The starting design was a nanobody modelled against a global nitrogen transcriptional regulator from Compsopogonales algae. Every judgment of binding here came from computed structures, never from measurement.

Target sequence: MYYNHFSLPVDWSVLVHDLNCMSETIVINKGDIILLNNSSLVYINLQGIVAISKRYLSNKFITLYLLTSANCIFFIDNKVNYYLEGKALTSSKLLVVTFKDFINLRTHYQNILGFELNSLMVKLNYIELFANMLYHKNIRNRLINFFLIMCKNFGLIYSSGIMIDFSISHLDIATIIGASRIMVTRILNELKKNL

Starting nanobody, numbered sequentially rather than by an antibody scheme: QVQLVESGGGLVQAGGSLRLSCAASERIDSLSVMGWFRQAPGKEREFVAAITRSDGKTDYADSVKGRFTISRDNNKNTISLQMNSLKPEDTAVYYCAAARVQFPSYGPDKFTHWGQGTQVTVSS

Computed backbone of the complex, before any changes:
């Protein structure tokens, strides 16, 4: 099931203004990192792609999913065993509202509940896809699977093939698939040479 | 939209103490990080201390570690800066700052809400 086609006819700025919601828009540049550890907030992605990762105090790090446009995050766990990081893969715009105000949006606009459900379904789908990708011991196969995931979710269809219309750094790819940047660069150069 | 109002500044002799307070116009639960910056005349604004909402973790500039303590009072909707063993070098305007979203660093560009500042003067 492809849930990225679910859209709400929502101008968030009008909606939060009409309900007198406490909100703030945050612009983050490509490569910027934010910490997603305030359970009083809901983070709504208005534009861009943000990689959501879990970082443990043991320095373990795992990218769980990609937060895309028209999707949101709730942080529910207040324990300090780990924290969530968002790293902007592209220039991104987030709307941040309080959890209390977001519940009020829900009671006034039932489309918001559908939005929440779709966000959860997209998150679960990415978690499953990334788990399958990371099961491969061979880094080449992980990279191929990563590109298949990216093409399925962000690919634009042309007569000559499928193209992704934004760039992802070799370092970001390496972080997501659990490899070194040097290894990713070498494999990409090898694949480019073989067409 | 968030208003921050500092108080507690003043004149003090070297070695003395001051306690700064910062009151927020809205509940500080929605502010992921709050902190203090200072600016001496002709110098750039510099980080002093910060406290996070989620875990209460505190961070300090090296120049004030062991002398300054930042704290948070959710009931009064305030943060405070206890400044002990003050030096003439601590003379500056002290600004309360807040950000709704936490970044991994404490640059002034990472804070979106600022108070008007309170003067602290340390005489020798």
């Amino acid at each position: 099931m492809y849930y990225n086609h679910f859209s709400l006819p929502v101008d968030w700025s009008v909606l939060v203004h009409d309900l007198n919601c406490m909100s703030e828009t945050i612009v983050i540049n490509k490569g910027d990192i934010i910490l997603l550890n305030n359970s009083s907030l809901v983070y709504i992605n208005l534009q861009g792609i943000v990689a959501i990762s879990k970082r443990y105090l043991s320095n373990k790090f795992i990218t769980l999913y990609l937060l895309t446009s028209a999707n949101c995050i709730f942080f529910i766990d207040n324990k300090v065993n780990y924290y969530l990081e968002g790293k902007a893969l592209t220039s991104s715009k987030l709307l941040v509202v309080t959890f209390k105000d977001f519940i009020n949006l829900r009671t006034h606009y039932q489309n918001i509940l559908g939005f929440e459900l779709n966000s959860l379904m997209v998150k679960l789908n990415y978690i499953e896809l990334f788990a399958n990708m990371l099961y491969h011991k061979n880094i080449r196969n992980r990279l191929i699977n990563f590109f298949l995931i990216m093409c399925k979710n962000f690919g634009l269809i042309y007569s000559s093939g499928i193209m992704i219309d934004f760039s992802i750094s070799h370092l970001d790819i390496a972080t997501i698939i659990g490899a070194s940047r040097i290894m990713v660069t070498r494999i990409l150069n090898e694949l480019k040479k073989n067409l | 939209q968030v208003q921050l109002v500092e108080s507690g500044g003043g004149l003090v002799q070297a070695g003395g103490s001051l306690r700064l307070s910062c009151a927020a116009s809205e509940r500080i639960d929605s502010l992921s990080v709050m902190g203090w910056f200072r600016q001496a005349p002709g110098k750039e604004r510099e980080f002093v201390a910060a406290i996070t909402r989620s875990d209460g973790k505190t961070d300090y500039a090296d120049s004030v570690k062991g002398r300054f303590t930042i704290s948070r009072d959710n009931n009064k909707n305030t943060i405070s800066l206890q400044m002990n063993s003050l030096k003439p070098e601590d003379t500056a305007v002290y600004y309360c700052a807040a950000a709704r979203v936490q970044f991994p660093s404490y640059g002034p560009d990472k804070f979106t809400h600022w108070g008007q500042g309170t003067q602290v003067t340390v005489s020798s």

The binder's CDR3 lay across the target's strands. Val101, Phe103 and Pro104 covered an isoleucine-rich patch, Gln102 paired its backbone with target Leu35, and Arg100, Thr112 and His113 converged on target Glu24. In CDR1 and CDR2, Asp29, Ser32, Arg53 and Ser54 hydrogen-bonded to the target loop bearing Asn37, Asn38 and Ser40.

## Round 1: S32L, R53N, H113Q

With S32L, R53N and H113Q, the design scored far below the start. The original side chains had hydrogen-bonded to target Asn38, Ser40 and Glu24, respectively. The variant could not be placed reliably, leaving the cause unclear.

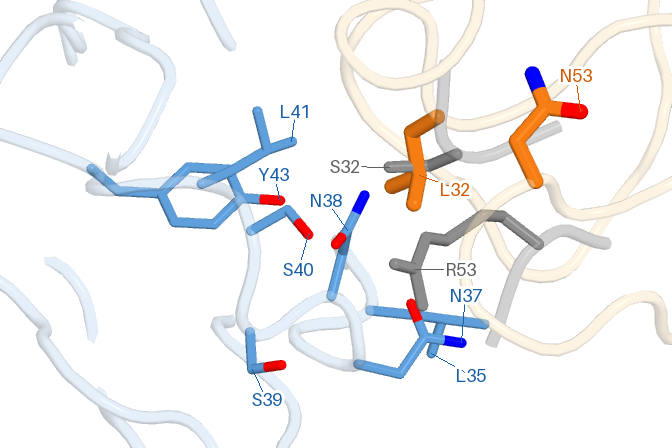
S32L and R53N near target Asn37, Asn38 and Ser40, with old side chains gray, new ones orange and target residues blue. In every panel, a dashed line is a polar contact in that particular model; some don't hold up in repeat predictions, and the text doesn't count them.

## Round 2: F103Y, T112R

F103Y and T112R raised predicted affinity, and both were kept. In CDR3, Arg112 replaced threonine's hydrogen bond to target Glu24 with a salt bridge and also reached the backbone of target Thr25. Tyr103 retained target Ile34 but lost Ile28, so the longer, charged arginine seemed the likelier source of the gain.

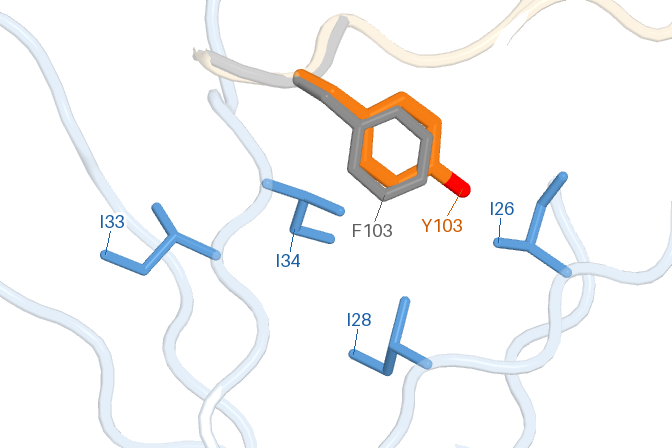
F103Y with target Ile28 and Ile34.

## Round 3: S30Y, G56D, Y103F

The combination of S30Y, G56D and Y103F ranked better and became the best design so far. Ser30 in CDR1 had only grazed the target, whereas tyrosine's ring packed against target Met22, Ser40 and Thr98. Restoring Phe103 recovered target Ile28. Both changes plausibly buried more surface, while position 56 made no lasting contact before or after.

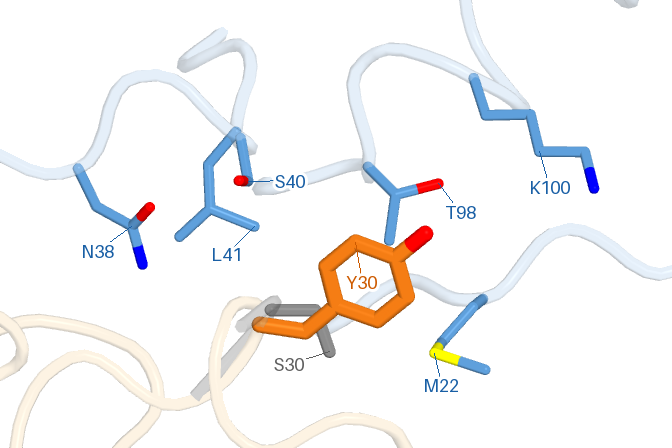
S30Y with target Met22, Ser40 and Thr98.

## Round 4: R53S, A99N, P104S

Together, R53S, A99N and P104S were predicted to strengthen binding and were carried forward. Ser104 supplied a backbone NH, which proline lacks, and gained a backbone hydrogen bond with target Ile33. Nearby, Phe103 added target Ile26 and Asp32, and Lys110 formed a salt bridge with that aspartate. Closer CDR3 pairing may explain the gain, since Ser53 kept only arginine's hydrogen bond to target Asn38 and Asn99 merely brushed target Ile26.

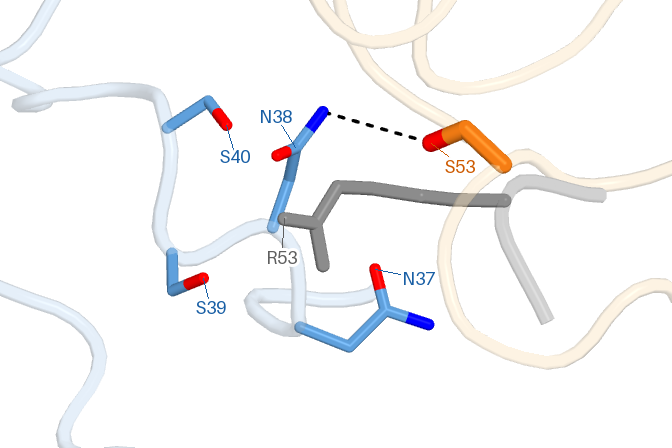
R53S with target Asn38 and Ser40.

## Round 5: S32V, S53E, R112I

Predicted affinity fell sharply with S32V, S53E and R112I, which were discarded. Both serines' hydrogen bonds to target Asn38 vanished, as did Asp29's, and Tyr30 lost some packing. Ile112 rested on target Glu24 and Ile26, but a hydrocarbon could not replace arginine's salt bridge or its hydrogen bond.

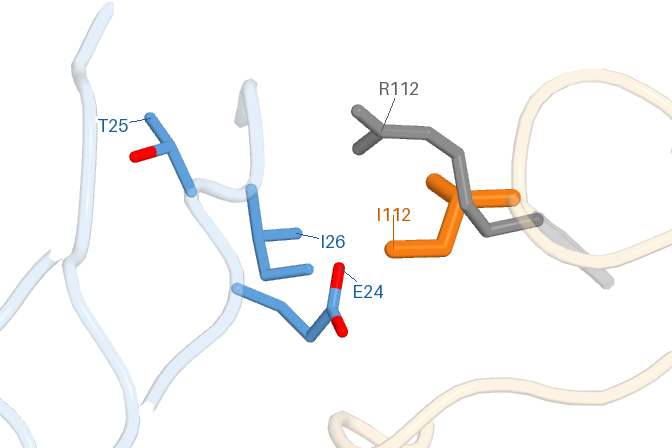
R112I with target Glu24, Thr25 and Ile26.

## Round 6: Y30M, S54N, R100P

Y30M, S54N and R100P left the ranking about level and were not adopted. Flexible Met30 spread from target Met22 to Val96 and Thr98, and Asn54 hydrogen-bonded to target Asn38 and the Asn37 backbone. These gains may have offset the loss of Arg100's salt bridge to target Glu24 and of the Asp29 and Ser53 bonds to target Asn38.

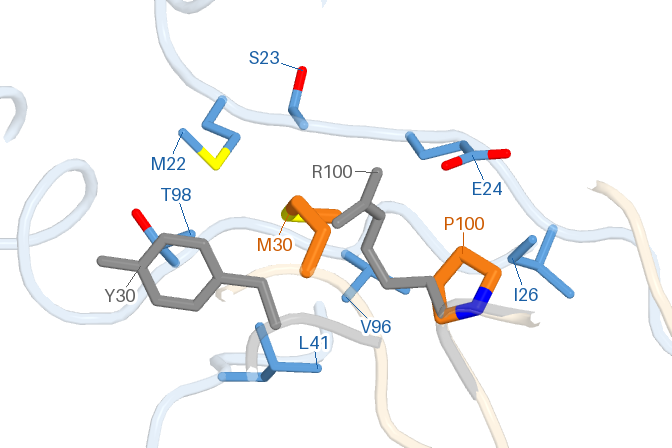
Y30M and R100P with target Met22, Glu24 and Val96.

## Round 7: Y30F, K110R

A variant carrying Y30F and K110R scored about the same as the best design so far, which stayed in place. Phe30 covered the same target residues as tyrosine, and Arg110 preserved the salt bridge to target Asp32. The hydroxyl at 30 and the choice of cation at 110 apparently mattered little.

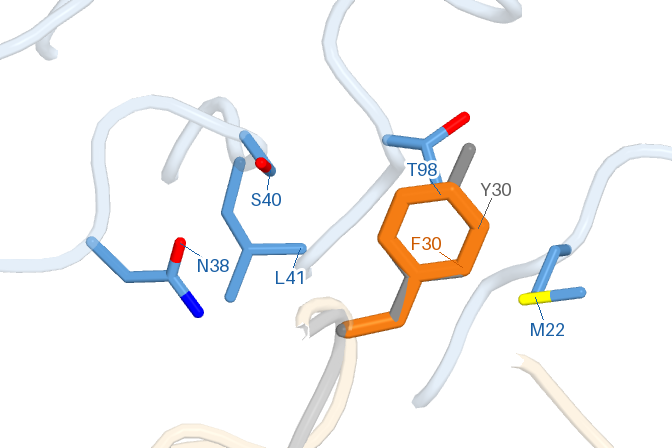
Y30F with target Met22, Ser40 and Thr98.

## Round 8: R100L, K110H, R112H

R100L, K110H and R112H were predicted to weaken binding greatly and were dropped. Leu100 still packed on target Glu24 and Val96, and His112 hydrogen-bonded to the glutamate, but His110 scarcely reached target Asp32. Histidine is shorter and mostly neutral, and losing all three salt bridges probably drove the decline.

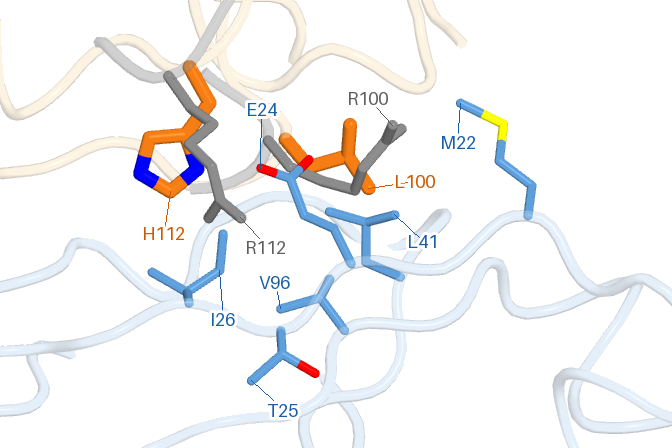
R100L and R112H with target Glu24, Ile26 and Val96.

## Round 9: D29K, N99F, F103I

After D29K, N99F and F103I, the design ranked far worse and was set aside. The mutations reversed a charge beside target Asn38, added bulk near target Ile26 and removed the ring from the isoleucine patch. No dependable pose emerged to separate their effects.

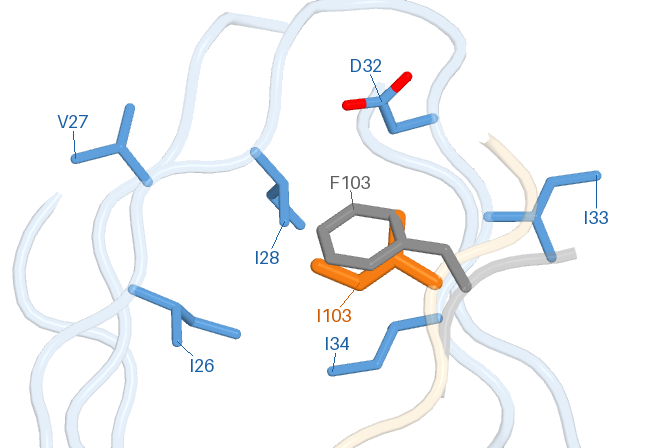
F103I with target Ile26, Ile28 and Ile34.

## Round 10: Y30G, N99S, R112T

Y30G, N99S and R112T scored far below the best design so far and were not kept. Glycine gave up the ring's packing on target Met22, Ser40 and Thr98, while Thr112 offered target Glu24 a hydrogen bond instead of a salt bridge. Both losses likely outweighed Ser99's withdrawal from a marginal contact.

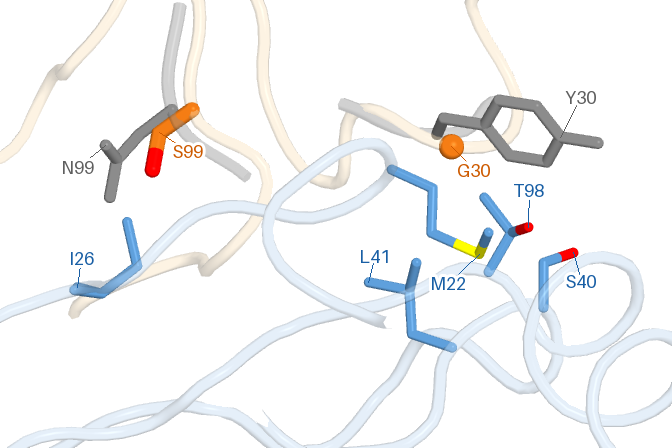
Y30G and N99S with target Met22, Ile26 and Thr98.

## Round 11: E26P, F103A, H113Y

Introducing E26P, F103A and H113Y lowered predicted affinity steeply, and the variant was rejected. The binder shifted pose, with Pro26 off target Met22 and Tyr113 off target Glu24. Ala103 only skimmed target Asp32, its methyl group presumably too small to cover the isoleucines.

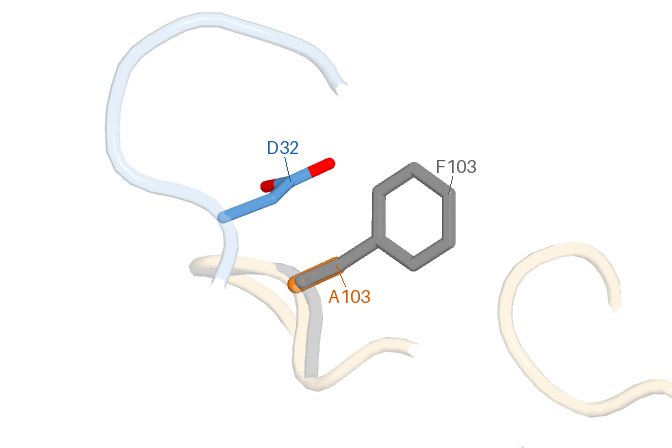
F103A with target Asp32, the old binder laid onto the new pose.

## Round 12: Y30P, F103P

The pair Y30P and F103P ranked far worse and went no further. In an altered pose, Pro30 met target Leu35 and Pro103 left the isoleucines. Proline both removed the aromatic surfaces and constrained the backbone, either of which could have unseated the loops.

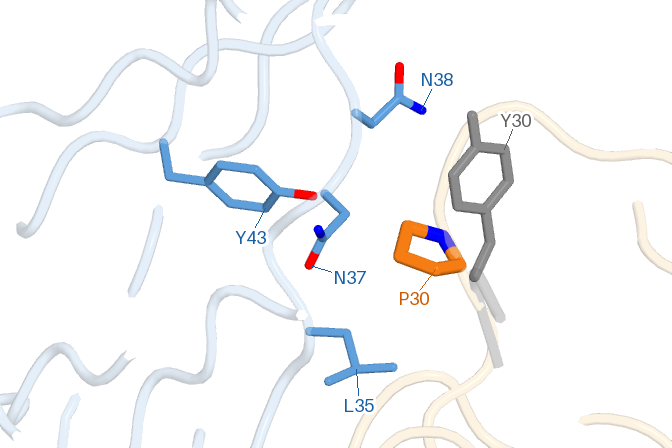
Y30P with target Leu35 and Asn38, the old binder laid onto the new pose.

## Round 13: S32G, R100V, R112K

Predicted affinity fell with S32G, R100V and R112K, so none was retained. Lys112 reproduced arginine's bonds to target Glu24 and Thr25, and Val100 packed well but carried no charge. The likelier costs were that missing salt bridge and the lost hydrogen bonds from positions 32 and 53 to target Asn38.

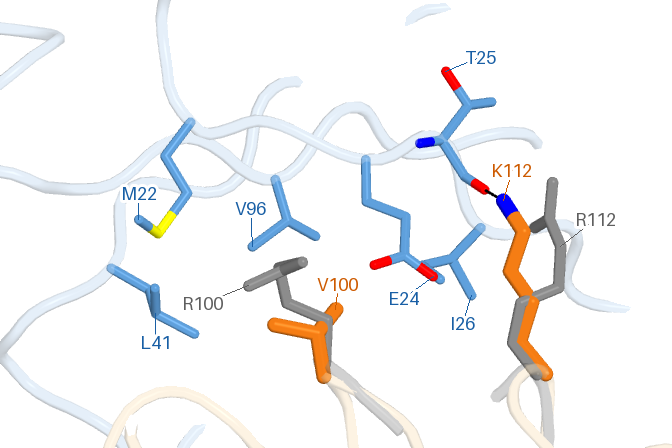
R100V and R112K with target Glu24, Thr25 and Val96.

## Round 14: S32A, S104N

S32A with S104N scored far below the best design so far and was discarded. Asn104 kept the backbone pairing with target Ile33, whereas Ala32 lacked the hydroxyl that had bonded to target Asn38. This pointed to Ser32, although Arg100 also slipped off target Leu41 and Phe103 off target Ile26.

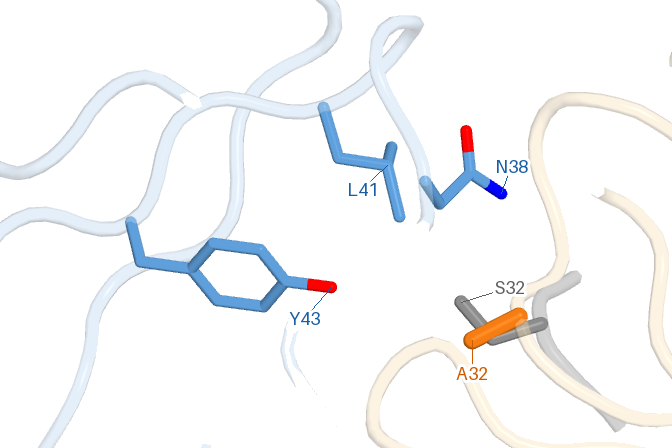
S32A with target Asn38, Leu41 and Tyr43.

## Round 15: D29E, Q102N

D29E and Q102N were predicted to weaken binding and were dropped. Glu29 kept the backbone hydrogen bond to target Asn38, and Asn102 still paired with target Leu35. Arg100 lost target Leu41 while Val101 gained target Ile26, but these small shifts did not explain the decline.

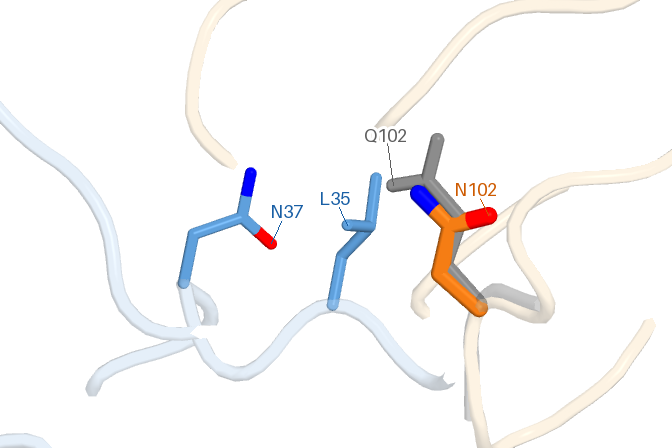
Q102N with target Leu35 and Asn37.

## Round 16: S32Y, Q102F, F103H

With S32Y, Q102F and F103H, the design ranked far worse and was not pursued. Its placement was too uncertain to assign contacts. Tyrosine may have crowded target Asn38, phenylalanine may have disturbed pairing with target Leu35, and polar histidine may have suited the isoleucines poorly.

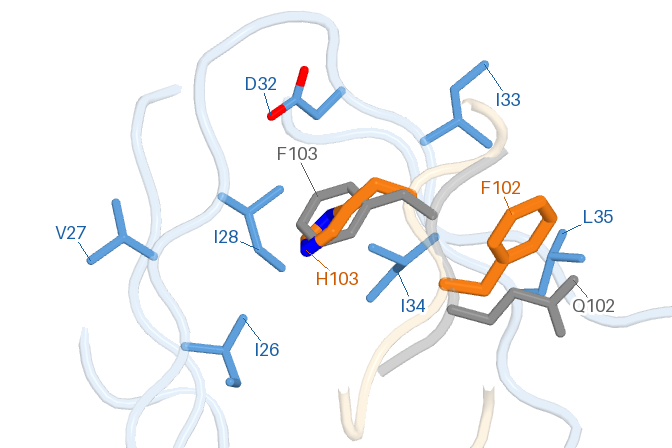
F103H and Q102F with target Ile28, Ile34 and Leu35, the variant laid onto the earlier design's pose.

## Round 17: Y30W, F103E

Y30W and F103E sent predicted affinity far down and were rejected. The pose changed, bringing the larger Trp30 onto target Asn37 and Asn38. Glu103 abandoned the isoleucines and sat near target Asp32, where like charges would be expected to repel.

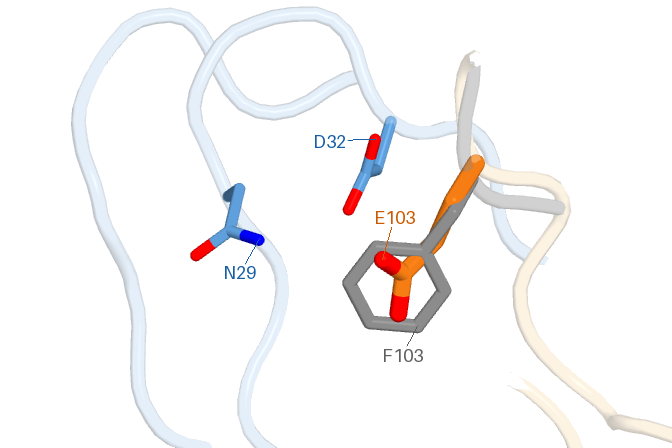
F103E with target Asn29 and Asp32, the old binder laid onto the new pose.

## What the target favors

The best design overall came from round 4. It carried S30Y, R53S, G56D, A99N, P104S and T112R, ranked far better than the start and had a confidently predicted interface.

Final sequence: QVQLVESGGGLVQAGGSLRLSCAASERIDYLSVMGWFRQAPGKEREFVAAITSSDDKTDYADSVKGRFTISRDNNKNTISLQMNSLKPEDTAVYYCAANRVQFSSYGPDKFRHWGQGTQVTVSS

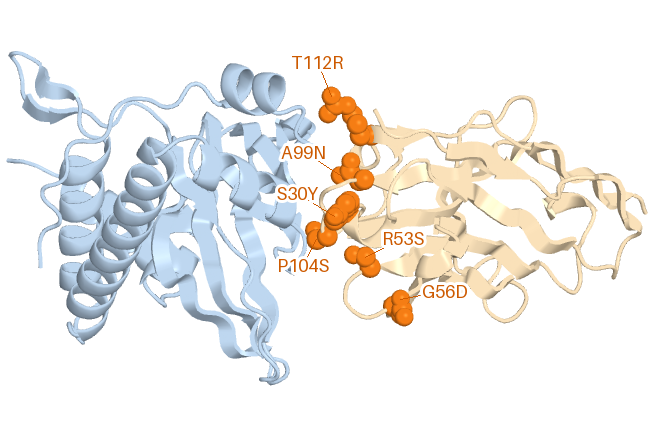
The final complex, with the target pale blue, the binder pale orange and side chains differing from the start as orange spheres.

Because mutations came in groups, each preference is an inference. The predictions favored Phe103 over target Ile26, Ile28 and Ile34, flanked by backbone pairing from Gln102 and a non-proline residue at 104. They favored long cations at binder positions 112 and 110, facing target Glu24 and Asp32, with Arg100 helpful but apparently replaceable. Binder position 30 suited tyrosine, phenylalanine or methionine against target Met22 and Thr98, while Ser32 and Ser53 provided small hydrogen-bonding groups for target Asn38.

The predictions argued against replacing Ser32, stripping several positive charges from CDR3, putting glycine, proline or tryptophan at 30, or giving position 103 a small, branched, strongly polar or acidic side chain.